# Changing an antibody Fv against a DUF465 protein

The target is a DUF465 domain-containing protein from Betaproteobacteria.

Target sequence: MTMSDPYHTQLQARIEALASEHRDLERLIGQLVETPVPDTLRLRRLKKRKLLVKDQLTALQRELAPDVRA

Starting Fv, numbered sequentially along each chain: VH: EVQLQQSGPELVKPGASVKISCKASGYTFTRYRMNWVKQSHGKNLEWIGLITPSKGDTRYNQKFKGKATLTVDKSSRTAYMELLSLTSEDSAVYYCARNPPGLAFATVWGAGTTVTVSS VL: DIQMTQTTSSLSASLGDRVTISCRASQDIFRNLHWYQQKPDGTVNLLIFYAKNLNSGVPSRFSGSGSGTDYSLTISNLEQEDIATYFCQQDFILPPTFGGGTKLEIK

The two are predicted to dock like this:
């Protein structure tokens, strides 16, 4: 039940990796839209990946949240 | 303690089938997905697939569709892999390995089962 | 499929040395990279998850680094028990794939 629980540490590491990927994708997308002739297929794939990463991040953050009961 | 106990070595003839087992202990079997991994020539590792024990849902590496079948028996906490139509290319060590819930790396591995296909 | 390449298949070093094992992915895997140790008896242990995170119980002389397509496992102060084959594995895209392994021997 502590923060040193190996499973919680492993989940936090995944959350950090996903958050880092999300920031990297935001940067890549921003760079690509500034080119005179953007590669629209690559841009579409990156935006789709960014949404997937955000969904996965949200789901894992909920698993770390305390149980809430009425 | 958490253990994955795999069945013993198999010596089989070409064309036959073999079913190997991986008995889990020390944890809640239905919470962890089970992978199977092939090691050829003591070196190359290939992911075969995984099974979700609670529902029996499987995912396979396309390369092993039609070759491997993954099942579980929840009452005995045992995962199985059946290999069909064996050839010499199926001679390898096969590992079961489990992932923590929601993660895709394996934290516990079985000791491996050697399958030798010879005429 | 993402190909994982460990260009060094065998490495020989002395006790106390610092060794680095490399792993390259065929595309960016965004640090979705894990390291396993396989002992000579076949026992497989997880060492590093998500490129740099040391698994519980693994000695601190092991460390991981890298991003993008290039990743490394470093063993400082090499010990006899470190005789093993080391594999990287990506889990960014199914199927998960492994590098070809680097066998470490001690002179």
């Amino acid at each position: 039940m502590t923060m040193s629980d190996p499973y919680h540490t492993q989940l936090q590491a995944r959350i950090e990796a996903l958050a880092s990927e999300h920031r990297d994708l935001e940067r890549l997308i921003g760079q690509l839209v500034e080119t005179p002739v953007p590669d629209t297929l690559r841009l579409r794939r990156l935006k789709k990946r960014k949404l997937l990463v955000k969904d996965q991040l949200t789901a894992l953050q909920r698993e770390l949240a305390p149980d809430v009961r009425a | 303690e958490v253990q994955l106990q795999q069945s013993g070595p198999e010596l089989v003839k070409p064309g036959a089938s073999v079913k190997i087992s991986c008995k889990a202990s020390g944890y809640t079997f239905t919470r962890y997905r089970m992978n199977w991994v092939k090691q050829s020539h003591g070196k190359n590792l290939e992911w075969i697939g995984l099974i979700t024990p609670s529902k029996g849902d499987t995912r396979y590496n396309q390369k092993f569709k039609g070759k491997a079948t993954l099942t579980v028996d929840k009452s005995s906490r045992t995962a199985y892999m059946e290999l069909l139509s064996l050839t010499s290319e199926d001679s390898a060590v096969y590992y079961c390995a489990r992932n923590p819930p929601g993660l895709a790396f394996a934290t516990v591995w079985g000791a491996g089962t050697t399958v030798t296909v010879s005429s | 499929d993402i190909q994982m390449t460990q260009t060094t298949s065998s490495l020989s070093a002395s006790l106390g040395d610092r060794v680095t094992i490399s792993c390259r992915a065929s595309q960016d895997i965004f640090r979705n990279l894990h390291w396993y140790q396989q002992k000579p008896d076949g026992t497989v242990n997880l060492l590093i998850f998500y490129a740099k995170n040391l698994n519980s119980g693994v000695p601190s002389r092991f460390s991981g680094s890298g991003s993008g397509t290039d990743y490394s496992l470093t063993i400082s102060n090499l010990e006899q028990e470190d005789i093993a084959t080391y594999f990287c594995q990506q889990d960014f895209i199914l199927p998960p794939t492994f590098g070809g392994g680097t066998k470490l021997e001690i002179k």

All structures and binding outcomes here are computed predictions, not assay results.

1. Should light-chain F30N, Y50R and F92K be adopted, the target is predicted to be held far more weakly. In the starting design, Phe30 lies against target Glu21, Asp24 and Leu25, Tyr50 against target Ala13, Arg14 and Ala17, and Phe92 against target Arg49. The mutant cannot be placed reliably. Losing broad aromatic surfaces probably hurts, but no single change can be blamed.

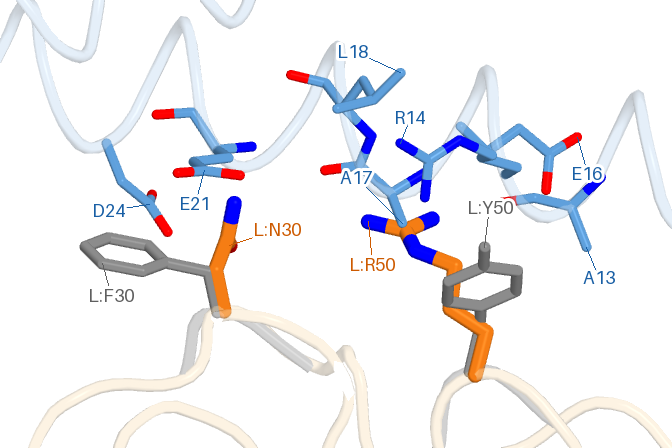
Light-chain Y50R and F30N, laid onto the earlier pose near target Arg14, Glu21 and Asp24, with old side chains gray, new ones orange and target residues blue. The close-ups each come from a single predicted structure, whose polar contacts are dashed; a bond that most other predictions lack is treated as absent in the text.

2. Heavy-chain P100N has a neutral influence on predicted binding. Asn100 rests against target Tyr7 as proline does, and both it and light-chain Asn55 gain hydrogen bonds to target Gln10. Such bonds may merely replace bonds to water. Pro100 stays.

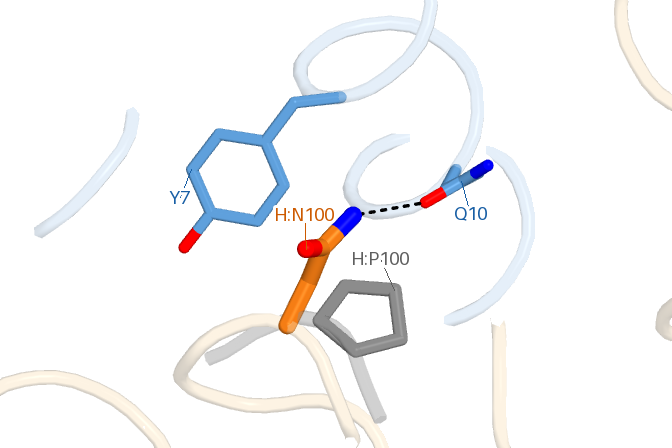
Heavy-chain P100N with target Tyr7 and Gln10.

3. What the light-chain Y50V and N55A mutant does to predicted binding, relative to the best design so far, is reduce it. Valine offers less surface than Tyr50 spreads along the target helix, and alanine lacks the amide of Asn55, which grazes target Gln10. Either could matter, and the mutant's placement is uncertain.

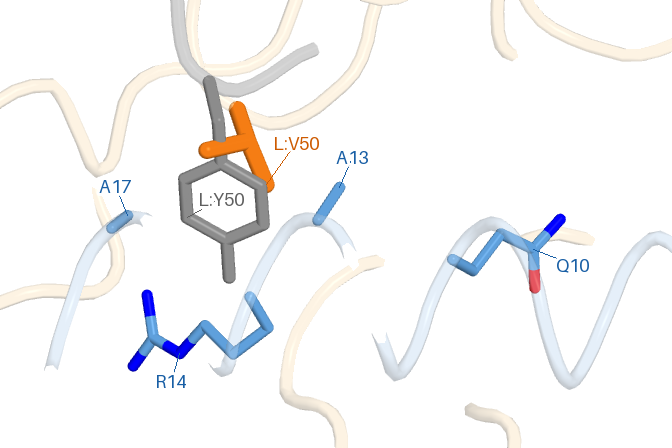
Light-chain Y50V with target Ala13, Arg14 and Ala17.

4. Our model estimates that heavy-chain T107Y diminishes binding. Thr107 only brushes target Gln10, and with tyrosine there no dependable arrangement emerges. So light a contact does not explain the loss; threonine may help shape the CDR-H3 loop.

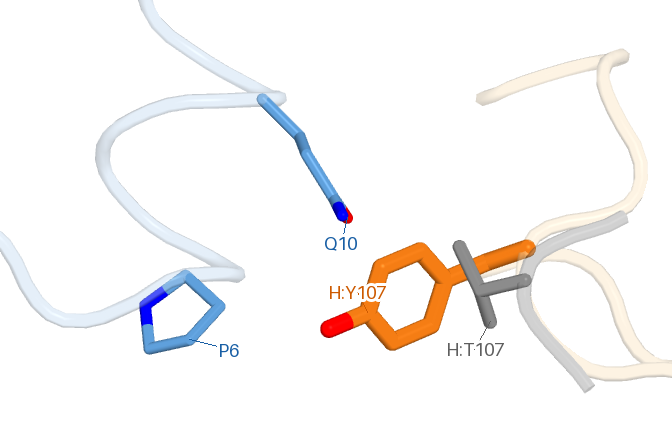
Heavy-chain T107Y with target Pro6 and Gln10.

5. Next come heavy-chain T107S with light-chain R31S and Y50H. This mutant is predicted to bind more weakly than the best design so far. It gives up Arg31, which hydrogen-bonds to target Ser20 and forms a salt bridge with target Asp24, and it shrinks both Tyr50 and Thr107. Its position on the target is unresolved, leaving the cause open.

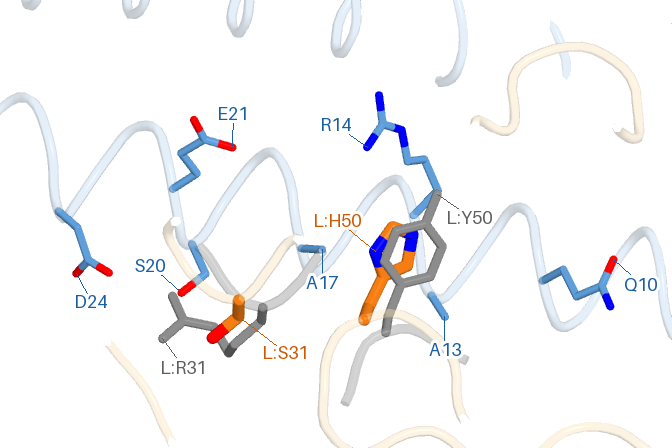
Light-chain Y50H and R31S with target Arg14, Ala17, Ser20 and Asp24.

6. Modeled here is light-chain R31T, and it appears to leave binding about the same. Threonine loses both of arginine's polar links and just grazes target Ala17, while light-chain Asp28 now sits near the like-charged target Asp24. The salt bridge seems dispensable, perhaps because water competes for it. Arg31 is nevertheless kept.

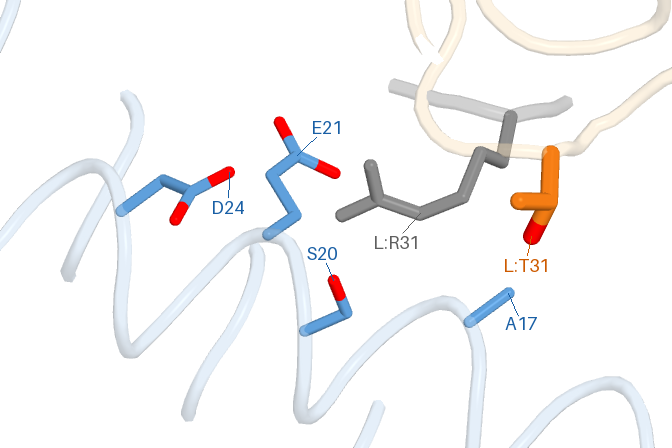
Light-chain R31T with target Ala17, Ser20 and Asp24.

7. With heavy-chain A104T, the target is expected to be held more tightly. Ala104 makes no lasting contact, whereas threonine just reaches target Arg14, and light-chain Asn55 gains a hydrogen bond to target Gln10. That bond brings no benefit in mutant 2, so the contacts explain little; threonine may steady the loop. This becomes the best design so far.

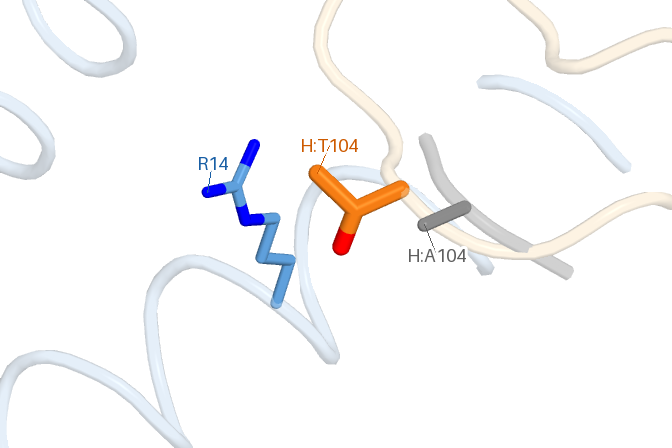
Heavy-chain A104T with target Arg14.

8. Heavy-chain G102F together with light-chain I93E favors binding in the prediction. Phe102 keeps glycine's backbone hydrogen bond to target Arg14 and adds a ring against target Leu60 and Glu63. Light-chain Asn32 also gains a hydrogen bond to target Glu21. Position 93 stays off the target, so the ring is the likelier contributor, though it is not tested alone. Both changes carry forward.

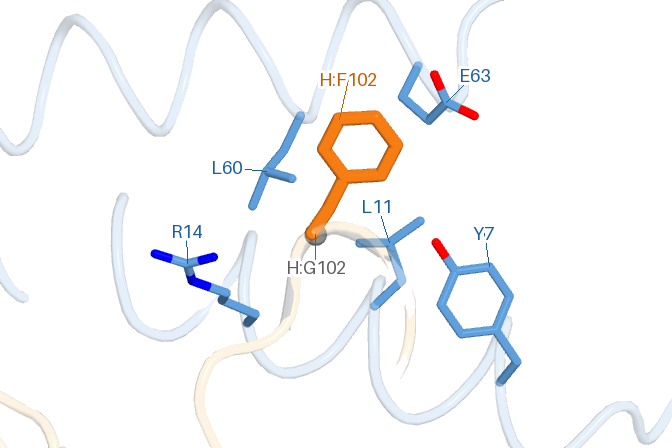
Heavy-chain G102F with target Arg14, Leu60 and Glu63.

9. Combining heavy-chain L103F with light-chain Q27N and F49Y sharply reduces predicted binding. Leu103 nestles among target Tyr7, Gln10, Leu11 and Arg14; phenylalanine loses Tyr7. Heavy-chain Pro101 loses its backbone hydrogen bond to that tyrosine, and heavy-chain Phe105 leaves target Gln10. Light-chain Tyr50 gains a hydrogen bond to target Arg14 but leaves target Ala13. Position 49 still touches target Gln10 and Ala13, and position 27 touches nothing, suggesting that the ring at 103 fits poorly.

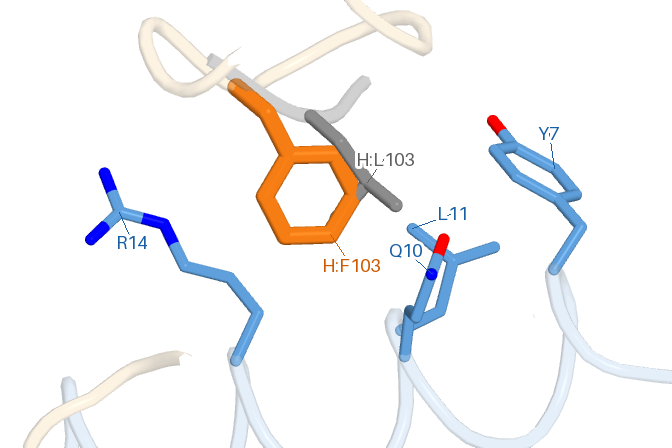
Heavy-chain L103F with target Tyr7, Gln10, Leu11 and Arg14.

10. Our model estimates that heavy-chain L103V and T104S with light-chain Q27L diminish binding. The shorter Val103 keeps target Gln10 and Arg14 but no longer reaches target Tyr7 or Leu11. Ser104 skims target Arg14 as threonine does, and position 27 remains uninvolved. Lost hydrophobic contact is the plausible cause.

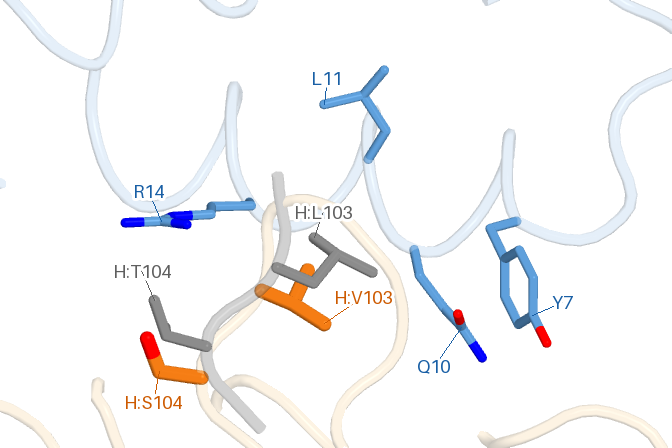
Heavy-chain L103V and T104S with target Tyr7, Leu11 and Arg14.

11. The next mutant carries heavy-chain F102Y with light-chain Q27D and F92K. It is predicted to bind more strongly than the best design so far. Tyr102 keeps phenylalanine's contacts and adds a hydrogen bond to target Glu63, whose carboxylate suits a hydroxyl. Lys92 gives up a contact Phe92 has by now made with target Glu21, but retains the packing and backbone hydrogen bond with target Arg49. Asp27 makes no contact, and light-chain Phe30 extends to target Leu28. The credit cannot be divided, and all three changes carry forward.

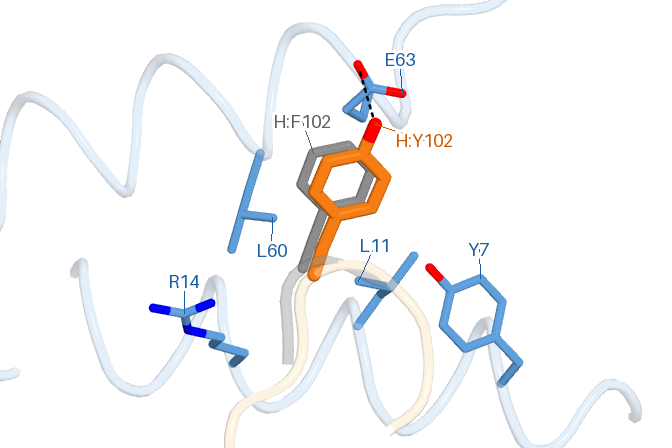
Heavy-chain F102Y with target Arg14, Leu60 and Glu63.

12. This time heavy-chain F105N is modeled with light-chain F30E and Y50K, and binding appears greatly impaired. The mutant has no trustworthy placement. Phe105 no longer offers a ring to target Gln10, and the new charges may be unwelcome: Glu30 would face the acidic target Glu21 and Asp24, and Lys50 the basic target Arg14.

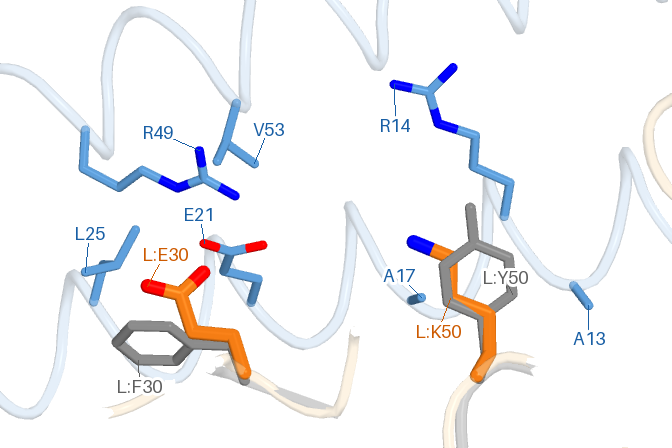
Light-chain Y50K and F30E, laid onto the earlier pose near target Arg14, Glu21 and Leu25.

13. Should light-chain F30L be adopted, the predicted hold on the target is far weaker. Phe30 spans target Glu21, Asp24, Leu25 and Leu28, whereas leucine reaches only Glu21. Hydrogen bonds also vanish from heavy-chain Tyr102 to target Glu63, light-chain Arg31 to target Ser20, and light-chain Asn32 to target Glu21. Hydrophobicity alone seems insufficient; the broad ring may seat the whole interface.

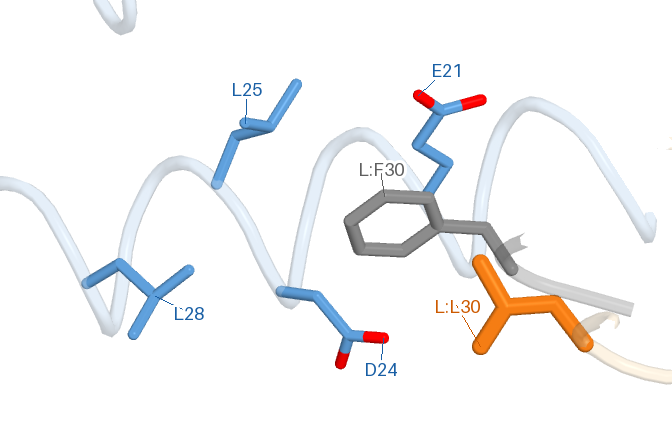
Light-chain F30L with target Glu21, Asp24, Leu25 and Leu28.

14. Heavy-chain L103V with light-chain Y50L disfavors binding in the model. Leu50 keeps tyrosine's partners, target Ala13, Arg14 and Ala17, but Val103 only skims the residues that leucine presses against. Light-chain Asn55 loses its hydrogen bond to target Gln10. As in mutant 10, valine looks too short, though it is never tested alone.

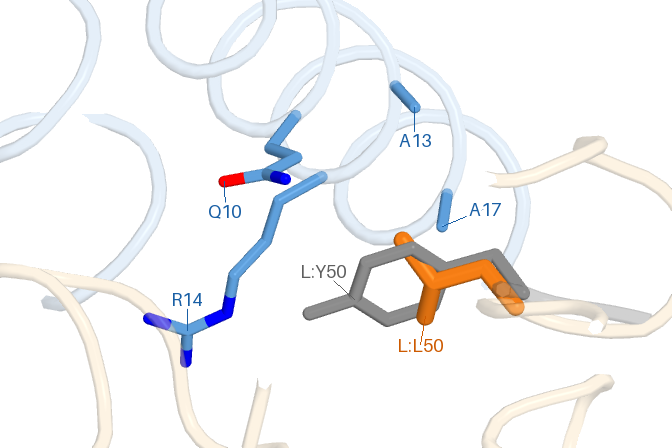
Light-chain Y50L with target Ala13, Arg14 and Ala17.

15. What heavy-chain T107A does to computed binding is reduce it. Alanine loses threonine's faint touch on target Gln10, while light-chain Asn53 gains contact with target Ala13. These small shifts hardly explain the result. Since both larger and smaller replacements fare worse, threonine may have a structural role.

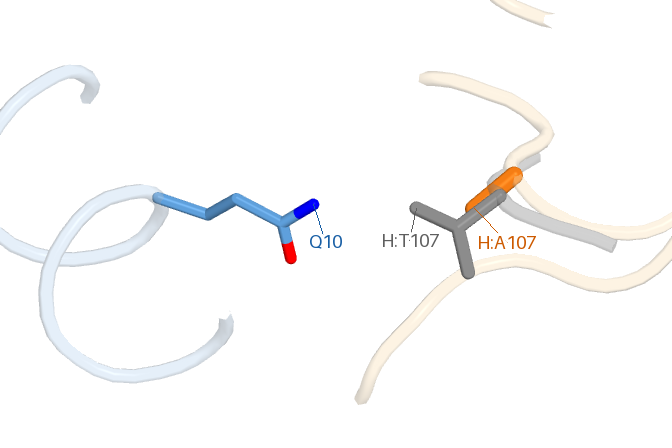
Heavy-chain T107A with target Gln10.

16. Our model estimates that heavy-chain P101K with light-chain N55S greatly diminishes binding. Lys101 keeps the backbone hydrogen bond to target Tyr7 but loses proline's packing against it. Ser55 drops asparagine's hydrogen bond to target Gln10, and light-chain Ser56 leaves target Pro6. Both changes probably loosen this end of the interface.

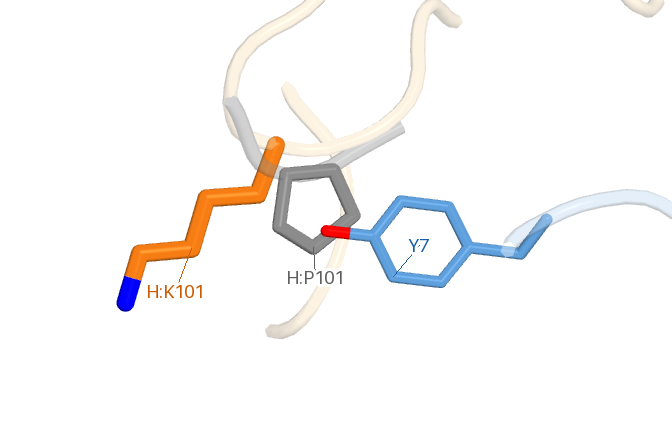
Heavy-chain P101K with target Tyr7.

17. Next are heavy-chain P100D and P101H. This mutant is expected to bind more weakly than the best design so far. Asp100 still lies against target Tyr7, but His101 loses both the packing and the backbone hydrogen bond there. Heavy-chain Leu103 slips off target Arg14, although light-chain Asn53 gains target Ala13. Since position 100 tolerates asparagine in mutant 2, losing the rigid Pro101 is the likelier problem.

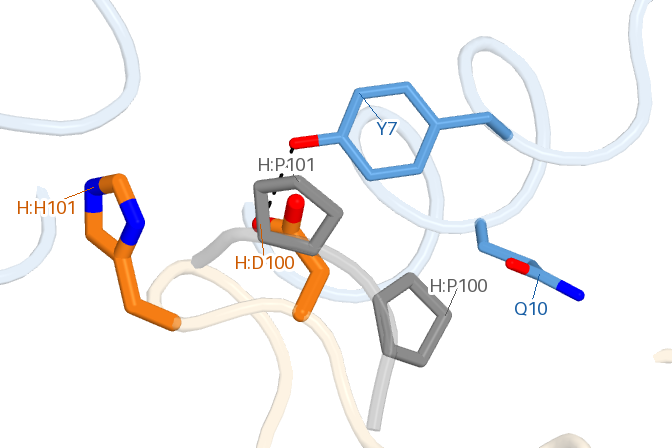
Heavy-chain P100D and P101H with target Tyr7 and Gln10.

18. Heavy-chain Y102F is modeled with light-chain F30L, and the pair appears to impair binding severely. Phe102 keeps its packing but cannot hydrogen-bond to target Glu63, and Leu30 again reaches only target Glu21. Light-chain Asn32 loses its bond to target Glu21, and light-chain Lys92 leaves target Arg49. F30L alone is already very costly, so this says little about the hydroxyl.

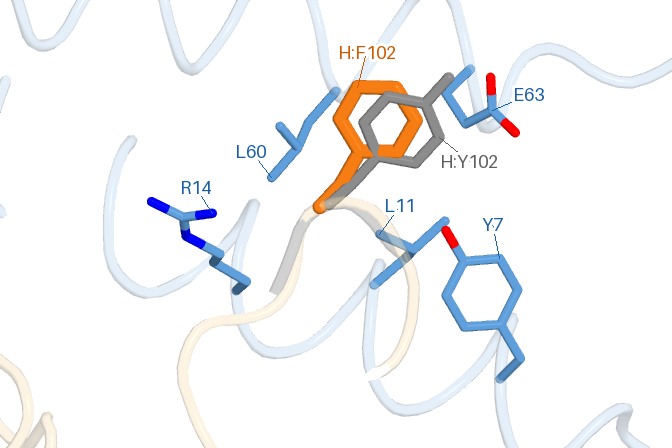
Heavy-chain Y102F with target Arg14, Leu60 and Glu63.

The best design overall is mutant 11, carrying heavy-chain G102Y and A104T and light-chain Q27D, F92K and I93E. It is predicted to bind far better than the start, with moderate confidence in its modeled interface.

Final sequence: VH: EVQLQQSGPELVKPGASVKISCKASGYTFTRYRMNWVKQSHGKNLEWIGLITPSKGDTRYNQKFKGKATLTVDKSSRTAYMELLSLTSEDSAVYYCARNPPYLTFATVWGAGTTVTVSS VL: DIQMTQTTSSLSASLGDRVTISCRASDDIFRNLHWYQQKPDGTVNLLIFYAKNLNSGVPSRFSGSGSGTDYSLTISNLEQEDIATYFCQQDKELPPTFGGGTKLEIK

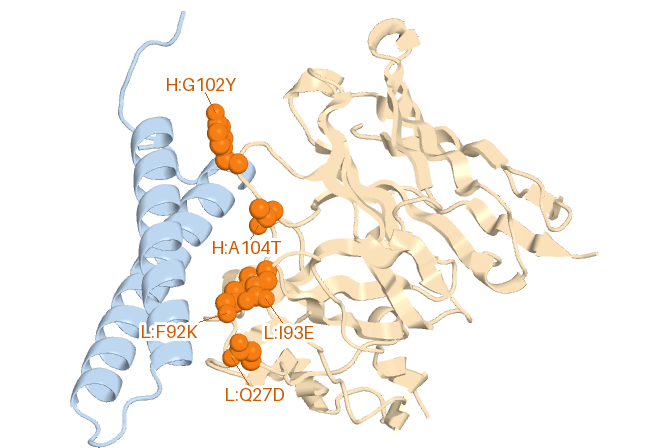
The final complex, with the target pale blue, the binder pale orange and side chains that differ from the start as orange spheres.

The predictions favor close packing along the target's helical surface. In the heavy chain, that means Pro101 against target Tyr7, leucine at 103 among target Tyr7, Gln10, Leu11 and Arg14, and an aromatic ring at 102 reaching target Leu60 and Glu63, preferably tyrosine on the limited evidence. Threonine is favored at 104 and 107 despite little direct contact.

In the light chain, the clearest preference is phenylalanine at 30, covering target Glu21, Asp24, Leu25 and Leu28. Light-chain Tyr50 and Asn55 and heavy-chain Phe105 are worth keeping, though they are only changed alongside other residues. Heavy-chain 100 and light-chain 31 and 92 look more tolerant.

The predictions argue against shrinking light-chain Phe30, resizing heavy-chain Leu103, replacing heavy-chain Pro101 or Thr107, and trading the rings at light-chain 30 and 50 for polar or charged side chains. Extra hydrogen bonds alone are not enough to improve predicted binding.